Nanobody design against a bacterial methyltransferase family protein

A proline sits in the middle of the binding site, offering its nonpolar ring on a largely helical surface bordered by arginines. It belongs to the target, a bacterial methyltransferase family protein, and the binder is a nanobody (VHH). All the structures and binding effects described here come from computation, and none has been measured.

Target sequence, possibly one domain of the protein: MDANSPNKYAGSELELFSAVRNWKAYWCGQIQPLVEGDVLEVGAGIGSNTCVLDDGSARRWLCLEPDPELCIELRENVRATAAQRCYDTVCGTLASLDGQSFDTIVYIDVLEHIKDDRQELKRAASLLRPGGHLIVLSPAHNRLFSPFDAAIGHFRRYNRSMLQAISPAGLRLERMRYLDCAGMLLSAANMLLLRQSMPSKAQLQVWDRWIIPISRVLDPVFLYSVGKTIIAVWSKPER

Starting nanobody: DVQLQASGGGSVQAGGSLRLSCVASQNISRFDRVGWYRQVPGSQRERVALINDGEIFYAGSVEGRFTISRDNAKNSIYLQMNNLKPEDSAVYYCRARGYDSYWGQGTQVTVSS

Structure prediction before any mutation:
């Protein structure tokens, strides 16, 4: 028996979710019109979201990833799929970007991995240009926090009031939407009935193929007020 | 796999109108996002108008003048461009997208002052 599996679990989450096509198309459509100018993608991981989100309209795209092993894969993946541009990659944190500023800063499934999320967003706001947007997409509702969340290194799941409470000074909260109302029910059922630390590939395929299309129809009916994932968008005033 | 054929471009005087059409080789109802982009040589591509699951986005420079629509029965995406200005001159590209993305070949719009 191989008892010496190092921190493999944090990386396996990225591989497991890298191929969920309907989900990525759905959340991408919610934010893509705001992604413009000089773009900073914080916590780019292996780059699984980079080319999905980039429609060629951005002037520049910088992928920031602190994990050196993920950065190696990130560079390979964005080079292999980069029909539209060369992507900058930096192995580091926001501190590695002194002197730079951006029109769009995105955190896609990243902020929940950061212990001091308030200080993180404060620092991101300092890198944001006037008229720019800060975008966060993260799992919703601490009451749905599961052994899976703990296993992949999540500190929390978010709700509307939590994201309002960490809003950076000087930014205006423009939008807050919940996505995946049908998946929220499935997550609650999974918590009660299955209690798994990692969803199976089959569960993800059912969720992506069947549950996401249902949620895509229902979420606007509920005015995006209920769902397993939350999107928040802030803007920095023109001045 | 999917081919998009854009048409309807041409030359027009400022203040005039054009209607761009984009016909897909396959059923476009399967795509959750469709739209029009434009590009002037040497400049970055600009989003002009998008439809995403019934929500419509317009670039600020064209809002109120351009109208995007789709007709799933005809597998077509349209851009009605009214009150055209010289700065609207560009190659216009249609796009249909879910996870994968498909682009039309482009159609030239030239607006003379």

Numbering runs sequentially along each chain and follows no antibody scheme. At the start, the target's proline, P33, lies against binder F57 in CDR2 and binder R47 in the framework. Acidic binder residues pair with the target's arginines: D32 and D53 with R216, E55 with R177, and D100 with R21. Each round modifies the parent, meaning the best design so far.

Round 1. Changing D to G at position 100, in CDR3, brings a large predicted loss. The aspartate forms a salt bridge with target R21, whereas the glycine variant cannot be placed reliably on the target. Glycine removes the charge and loosens the backbone, and either effect could unsettle the loop. The parent keeps D100.

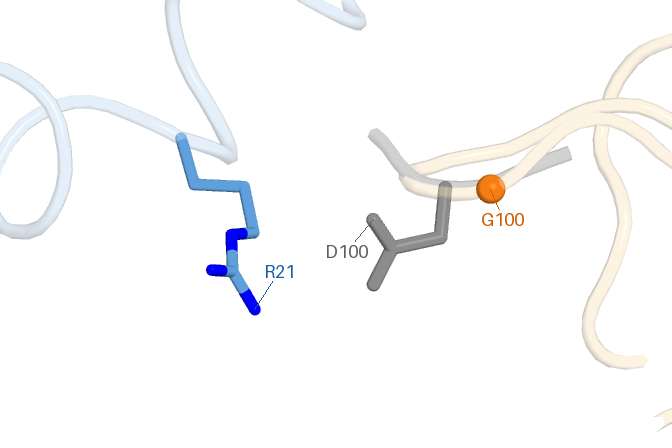
D to G at position 100 near target R21, with the old side chain in gray, the new residue in orange and the target in blue. Here and below, any dashes link polar atoms that lie close in one sampled model; the discussion ignores those that don't recur across predictions.

Round 2. With I to T at position 56 in CDR2 and G to D at position 98 in CDR3, predicted affinity rises. Binder position 56 makes no lasting contact in either form, and position 98 only grazes target A25 before and after. Binder R47 also loses its packing against target D55 and S57. These contacts do not explain the gain, and neither substitution can be credited alone. Both enter the new parent.

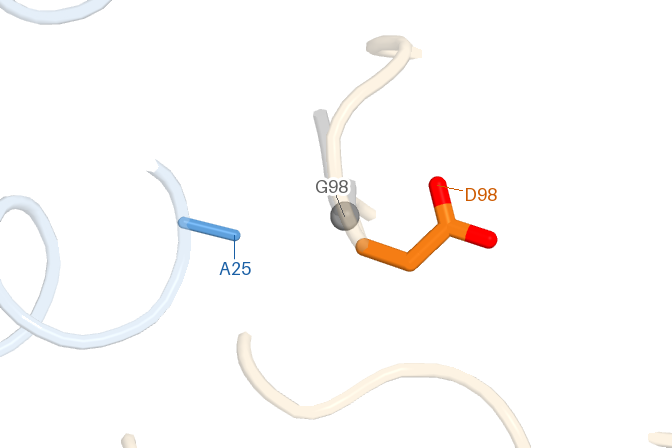
G to D at position 98, beside target A25.

Round 3. Combining D to E at position 32 in CDR1 with F to K at position 57 in CDR2 gives a design expected to be a much weaker binder. In the parent, D32 pairs with target R216 and F57 covers target P33, but the variant has no dependable bound arrangement. Glutamate keeps the charge while extending its reach, and lysine puts a charge where an aromatic ring meets the proline. Either could be responsible, and both are discarded.

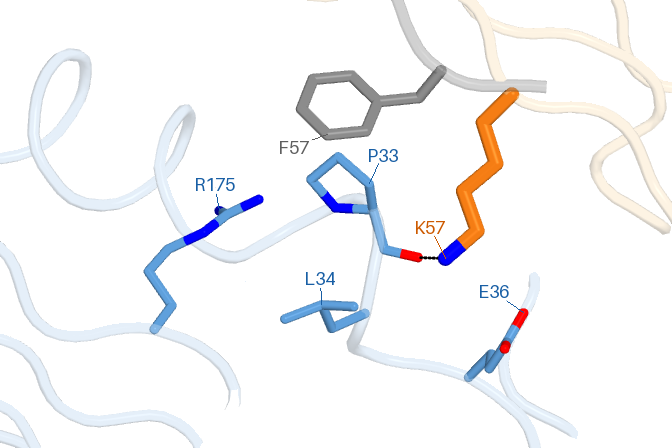
F to K at position 57, with target P33, L34, E36 and R175.

Round 4. After E to L at position 55 and F to I at position 57, both in CDR2, predicted affinity falls steeply. No trustworthy model of the complex emerges. Leucine cannot reproduce the salt bridge from binder E55 to target R177, and isoleucine lacks the flat face that phenylalanine presents to target P33. Hydrophobicity alone appears insufficient for this pair of positions, and the parent stands.

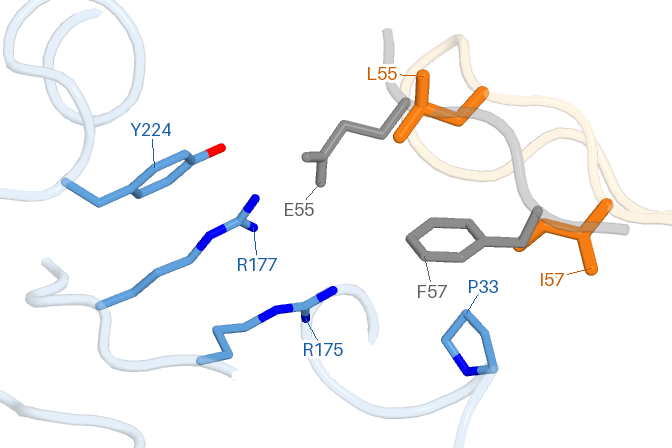
F to I at position 57 and E to L at position 55, with target P33, R175, R177 and Y224.

Round 5. A variant carrying D to P at position 53 in CDR2 and D to V at position 100 in CDR3 underperforms in silico by a wide margin. It gives up the carboxylates that pair with target R216 and R21, and its placement becomes uncertain. The result agrees with round 1 in suggesting a need for binder D100, although proline may also distort CDR2. Neither substitution is kept.

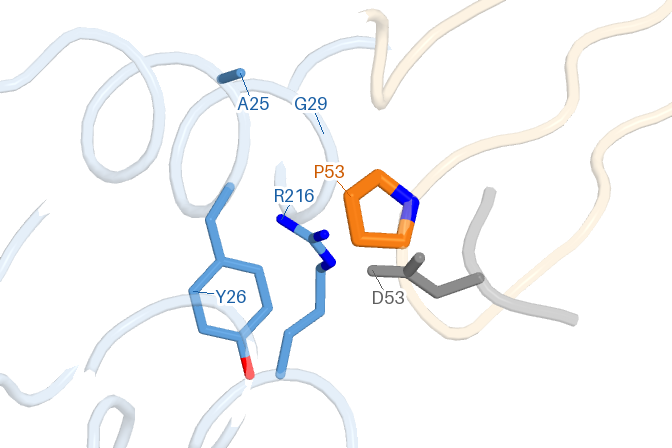
D to P at position 53, with target A25, Y26, G29 and R216.

Round 6. Substituting L to Y at position 50 in CDR2 and Y to F at position 99 in CDR3 makes predicted affinity decrease sharply. Binder Y50 meets target P33 more fully than leucine does, and binder F99 still lies along target R21, K24 and V52. The contacts leave the loss unexplained. Crowding at position 50 and the missing hydroxyl at position 99 are both possible causes. The parent is unchanged.

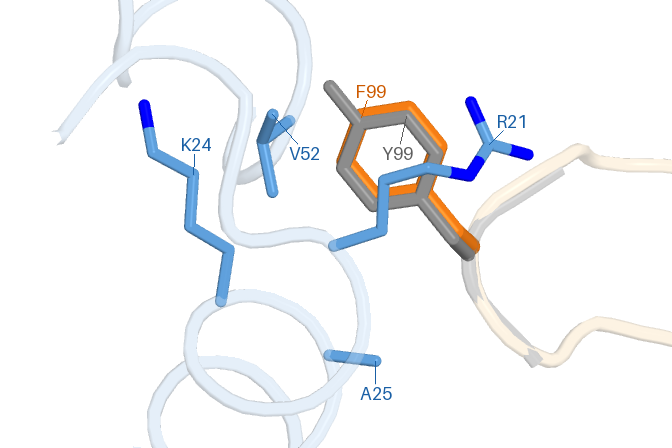
Y to F at position 99, with target R21, K24, A25 and V52.

Round 7. Within CDR2, N to H at position 52 and F to W at position 57 produce a predicted loss. Histidine stays against target G29 but lacks asparagine's hydrogen bond to that residue's backbone, while tryptophan still covers target P33. Both replacements are larger, so the loop may have too little room for them against the helix. Their effects cannot be separated, and both are dropped.

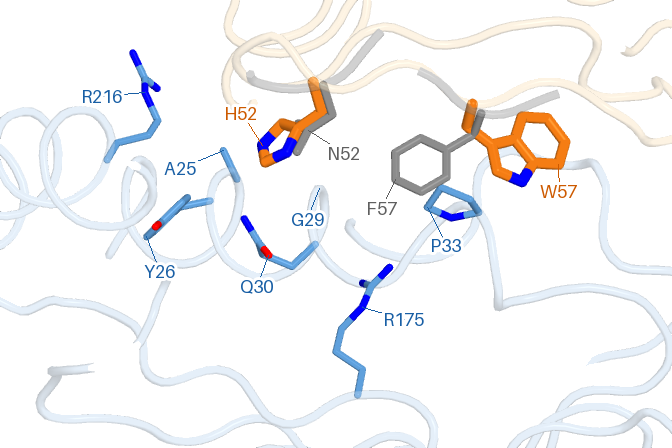
N to H at position 52 and F to W at position 57, with target residues including G29, Q30 and P33.

Round 8. The design with R to L at position 33 in CDR1 and D to N at position 53 in CDR2 outperforms the parent in silico. The parent's R33 lies against target C28 and hydrogen bonds to target Q32 and the A25 backbone, whereas leucine only brushes target G29 and Q32. The binder's CDR3 arginines take over: R95 bonds to target Q32, and R97 leaves target V52 for A25 and C28. Meanwhile, binder N53 exchanges the salt bridge with target R216 for a hydrogen bond to its backbone. Relief of crowding among the binder's arginines is a plausible reason, though neither substitution is tested alone. Both are carried forward.

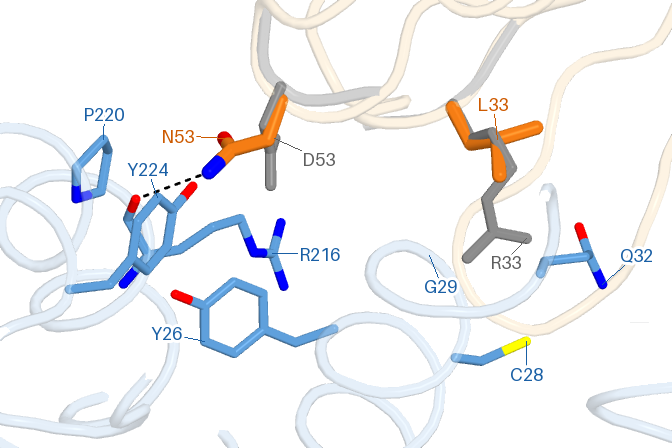
D to N at position 53 and R to L at position 33, with target residues including C28, G29, Q32 and R216.

Round 9. On changing N to G at position 52 in CDR2, predicted affinity increases. Glycine gives up both the packing and the hydrogen bond with target G29. However, binder L33 now settles against target G29 and P33, and the backbone of binder F31 bonds to target R216, although binder D32 and N53 lose some contact with that arginine. Removing the side chain probably lets CDR1 seat better on the helix, a reading that also fits the bulkier histidine of round 7. This design becomes the parent.

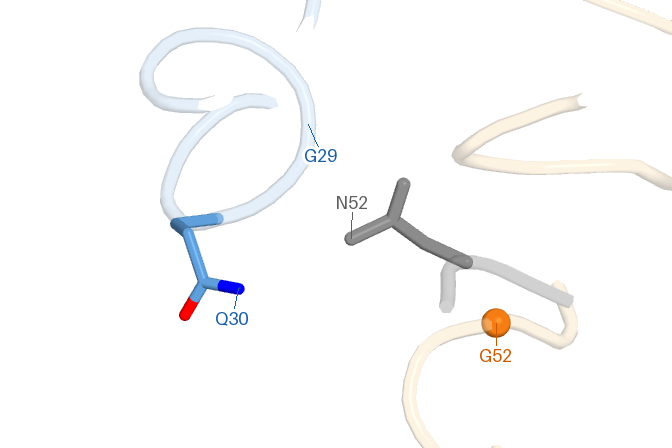
N to G at position 52, beside target G29 and Q30.

Round 10. Pairing F to H at position 57 in CDR2 with R to I at position 97 in CDR3 causes a large predicted loss. Histidine still meets target P33, but with a smaller, more polar ring. Isoleucine cannot make arginine's hydrogen bond to the target A25 backbone and scarcely reaches target C28. The bond from binder F31 to target R216 also disappears. Either substitution could contribute, and the parent is retained.

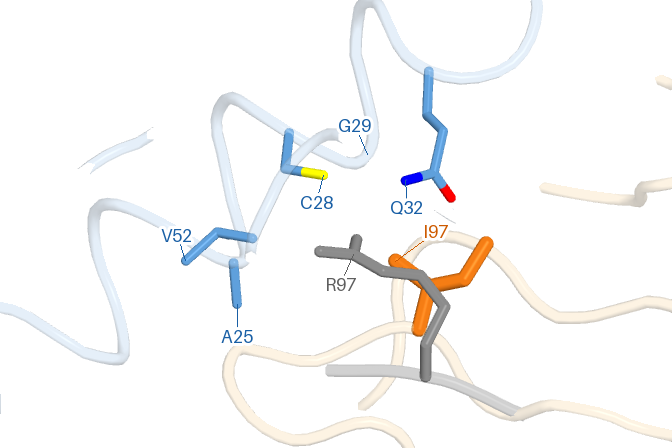
R to I at position 97, with target A25, C28, G29, Q32 and V52.

Round 11. With L to R at position 33 in CDR1 and N to P at position 53 in CDR2, the nanobody is expected to be a far weaker binder. Arginine regains its hydrogen bond to target Q32, and proline rests on target G29, which asparagine only skims. Yet target P33 loses its contacts with binder positions 33 and 47, and binder F31 releases target R216. The new contacts seem a poor trade for those lost. Proline at position 53 again accompanies a large loss, though never in isolation. Both substitutions are set aside.

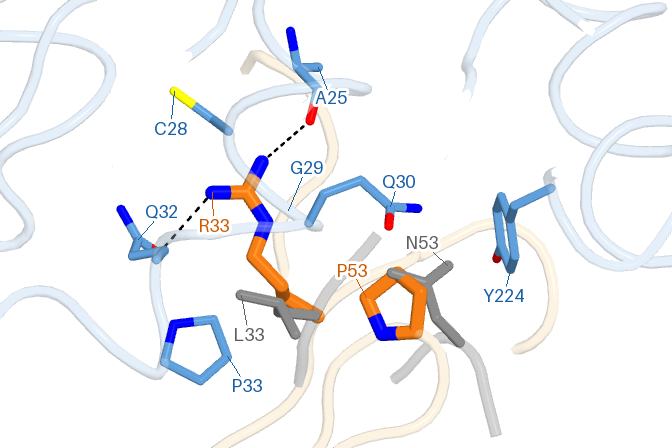
L to R at position 33 and N to P at position 53, with target residues including C28, G29, Q32 and P33.

Round 12. When L to M at position 50 in CDR2 accompanies Y to W at position 99 in CDR3, predicted affinity falls. Methionine keeps the contact with target P33, tryptophan keeps those with target R21, K24 and V52, and binder F57 additionally reaches target L34. No lost contact accounts for the result, so the difference may lie in finer details of fit. The parent keeps L50 and Y99.

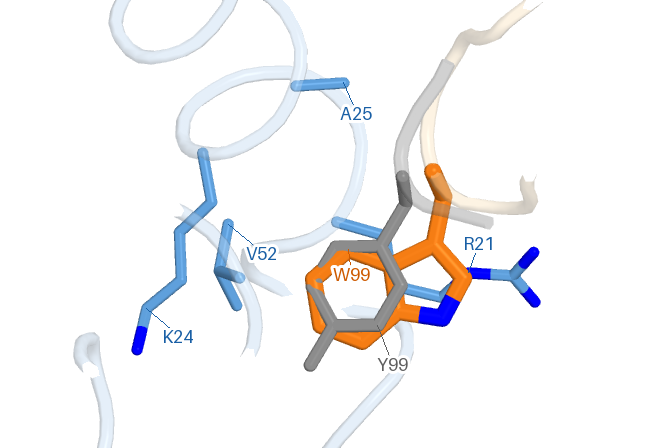
Y to W at position 99, with target R21, K24, A25 and V52.

Round 13. The single substitution R to L at position 97 in CDR3 underperforms heavily in silico. Leucine preserves the packing against target C28, but its side chain cannot donate a hydrogen bond to the target A25 backbone. Together with the isoleucine of round 10, this suggests that the position needs arginine's polar tip as well as its nonpolar stem. Binder R97 stays.

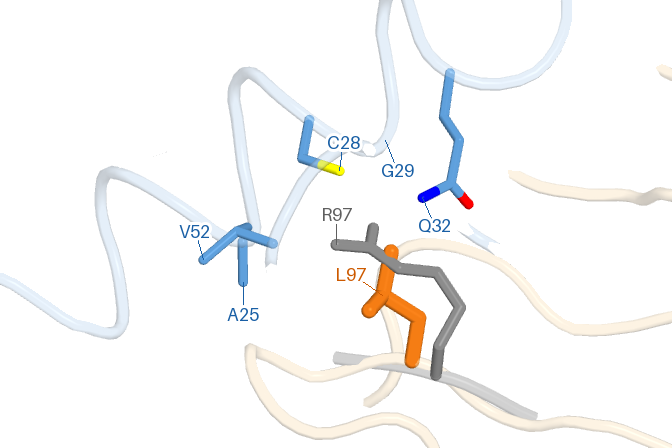
R to L at position 97, with target A25, C28, G29, Q32 and V52.

Round 14. Changing D to F at position 98 in CDR3 makes predicted affinity decrease. Aspartate has only glancing contact with target A25, while phenylalanine reaches target R216. The backbone of binder F31 loses its hydrogen bond to that arginine, suggesting that the ring interferes with CDR1. A new salt bridge between binder R95 and target D55 apparently does not compensate, and the parent keeps D98.

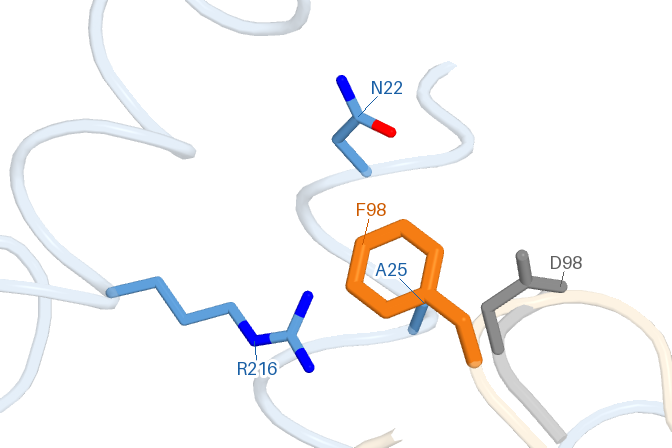
D to F at position 98, with target N22, A25 and R216.

The best design overall is the one from round 9, which is expected to be a much stronger binder than the starting nanobody and has a confidently modelled interface. It carries R to L at position 33, N to G at position 52, D to N at position 53, I to T at position 56 and G to D at position 98.

Final nanobody: DVQLQASGGGSVQAGGSLRLSCVASQNISRFDLVGWYRQVPGSQRERVALIGNGETFYAGSVEGRFTISRDNAKNSIYLQMNNLKPEDSAVYYCRARDYDSYWGQGTQVTVSS

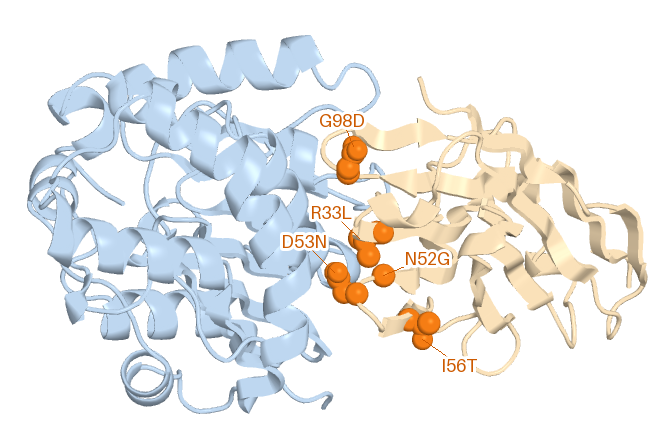
The whole final complex, with the target in pale blue, the binder in pale orange and the side chains that differ from the start as orange spheres.

For this target, the predictions favor a nonpolar center with charged partners around it. Binder L33, L50 and F57 surround target P33, and glycine at binder position 52 appears to make room for the helix. The framework contributes too, although no round varies it: binder R47 bonds to the backbone around target P33 and joins binder Y37 in engaging target D55. In CDR3, the favored residues are R97 to bond to the target A25 backbone, Y99 to lie along target R21, K24 and V52, and an acidic D100 to pair with target R21. Binder D32 and E55 supply further carboxylates, the first for target R216 and the second for target R175 and R177, while position 53 can be neutral and polar.

The predictions argue most directly against an aliphatic residue at binder position 97, a bulky aromatic at 98 and removal of the aspartate at 100. With less certainty, since these substitutions come in pairs, they also discourage proline at 53 and replacement of L50, F57 or Y99.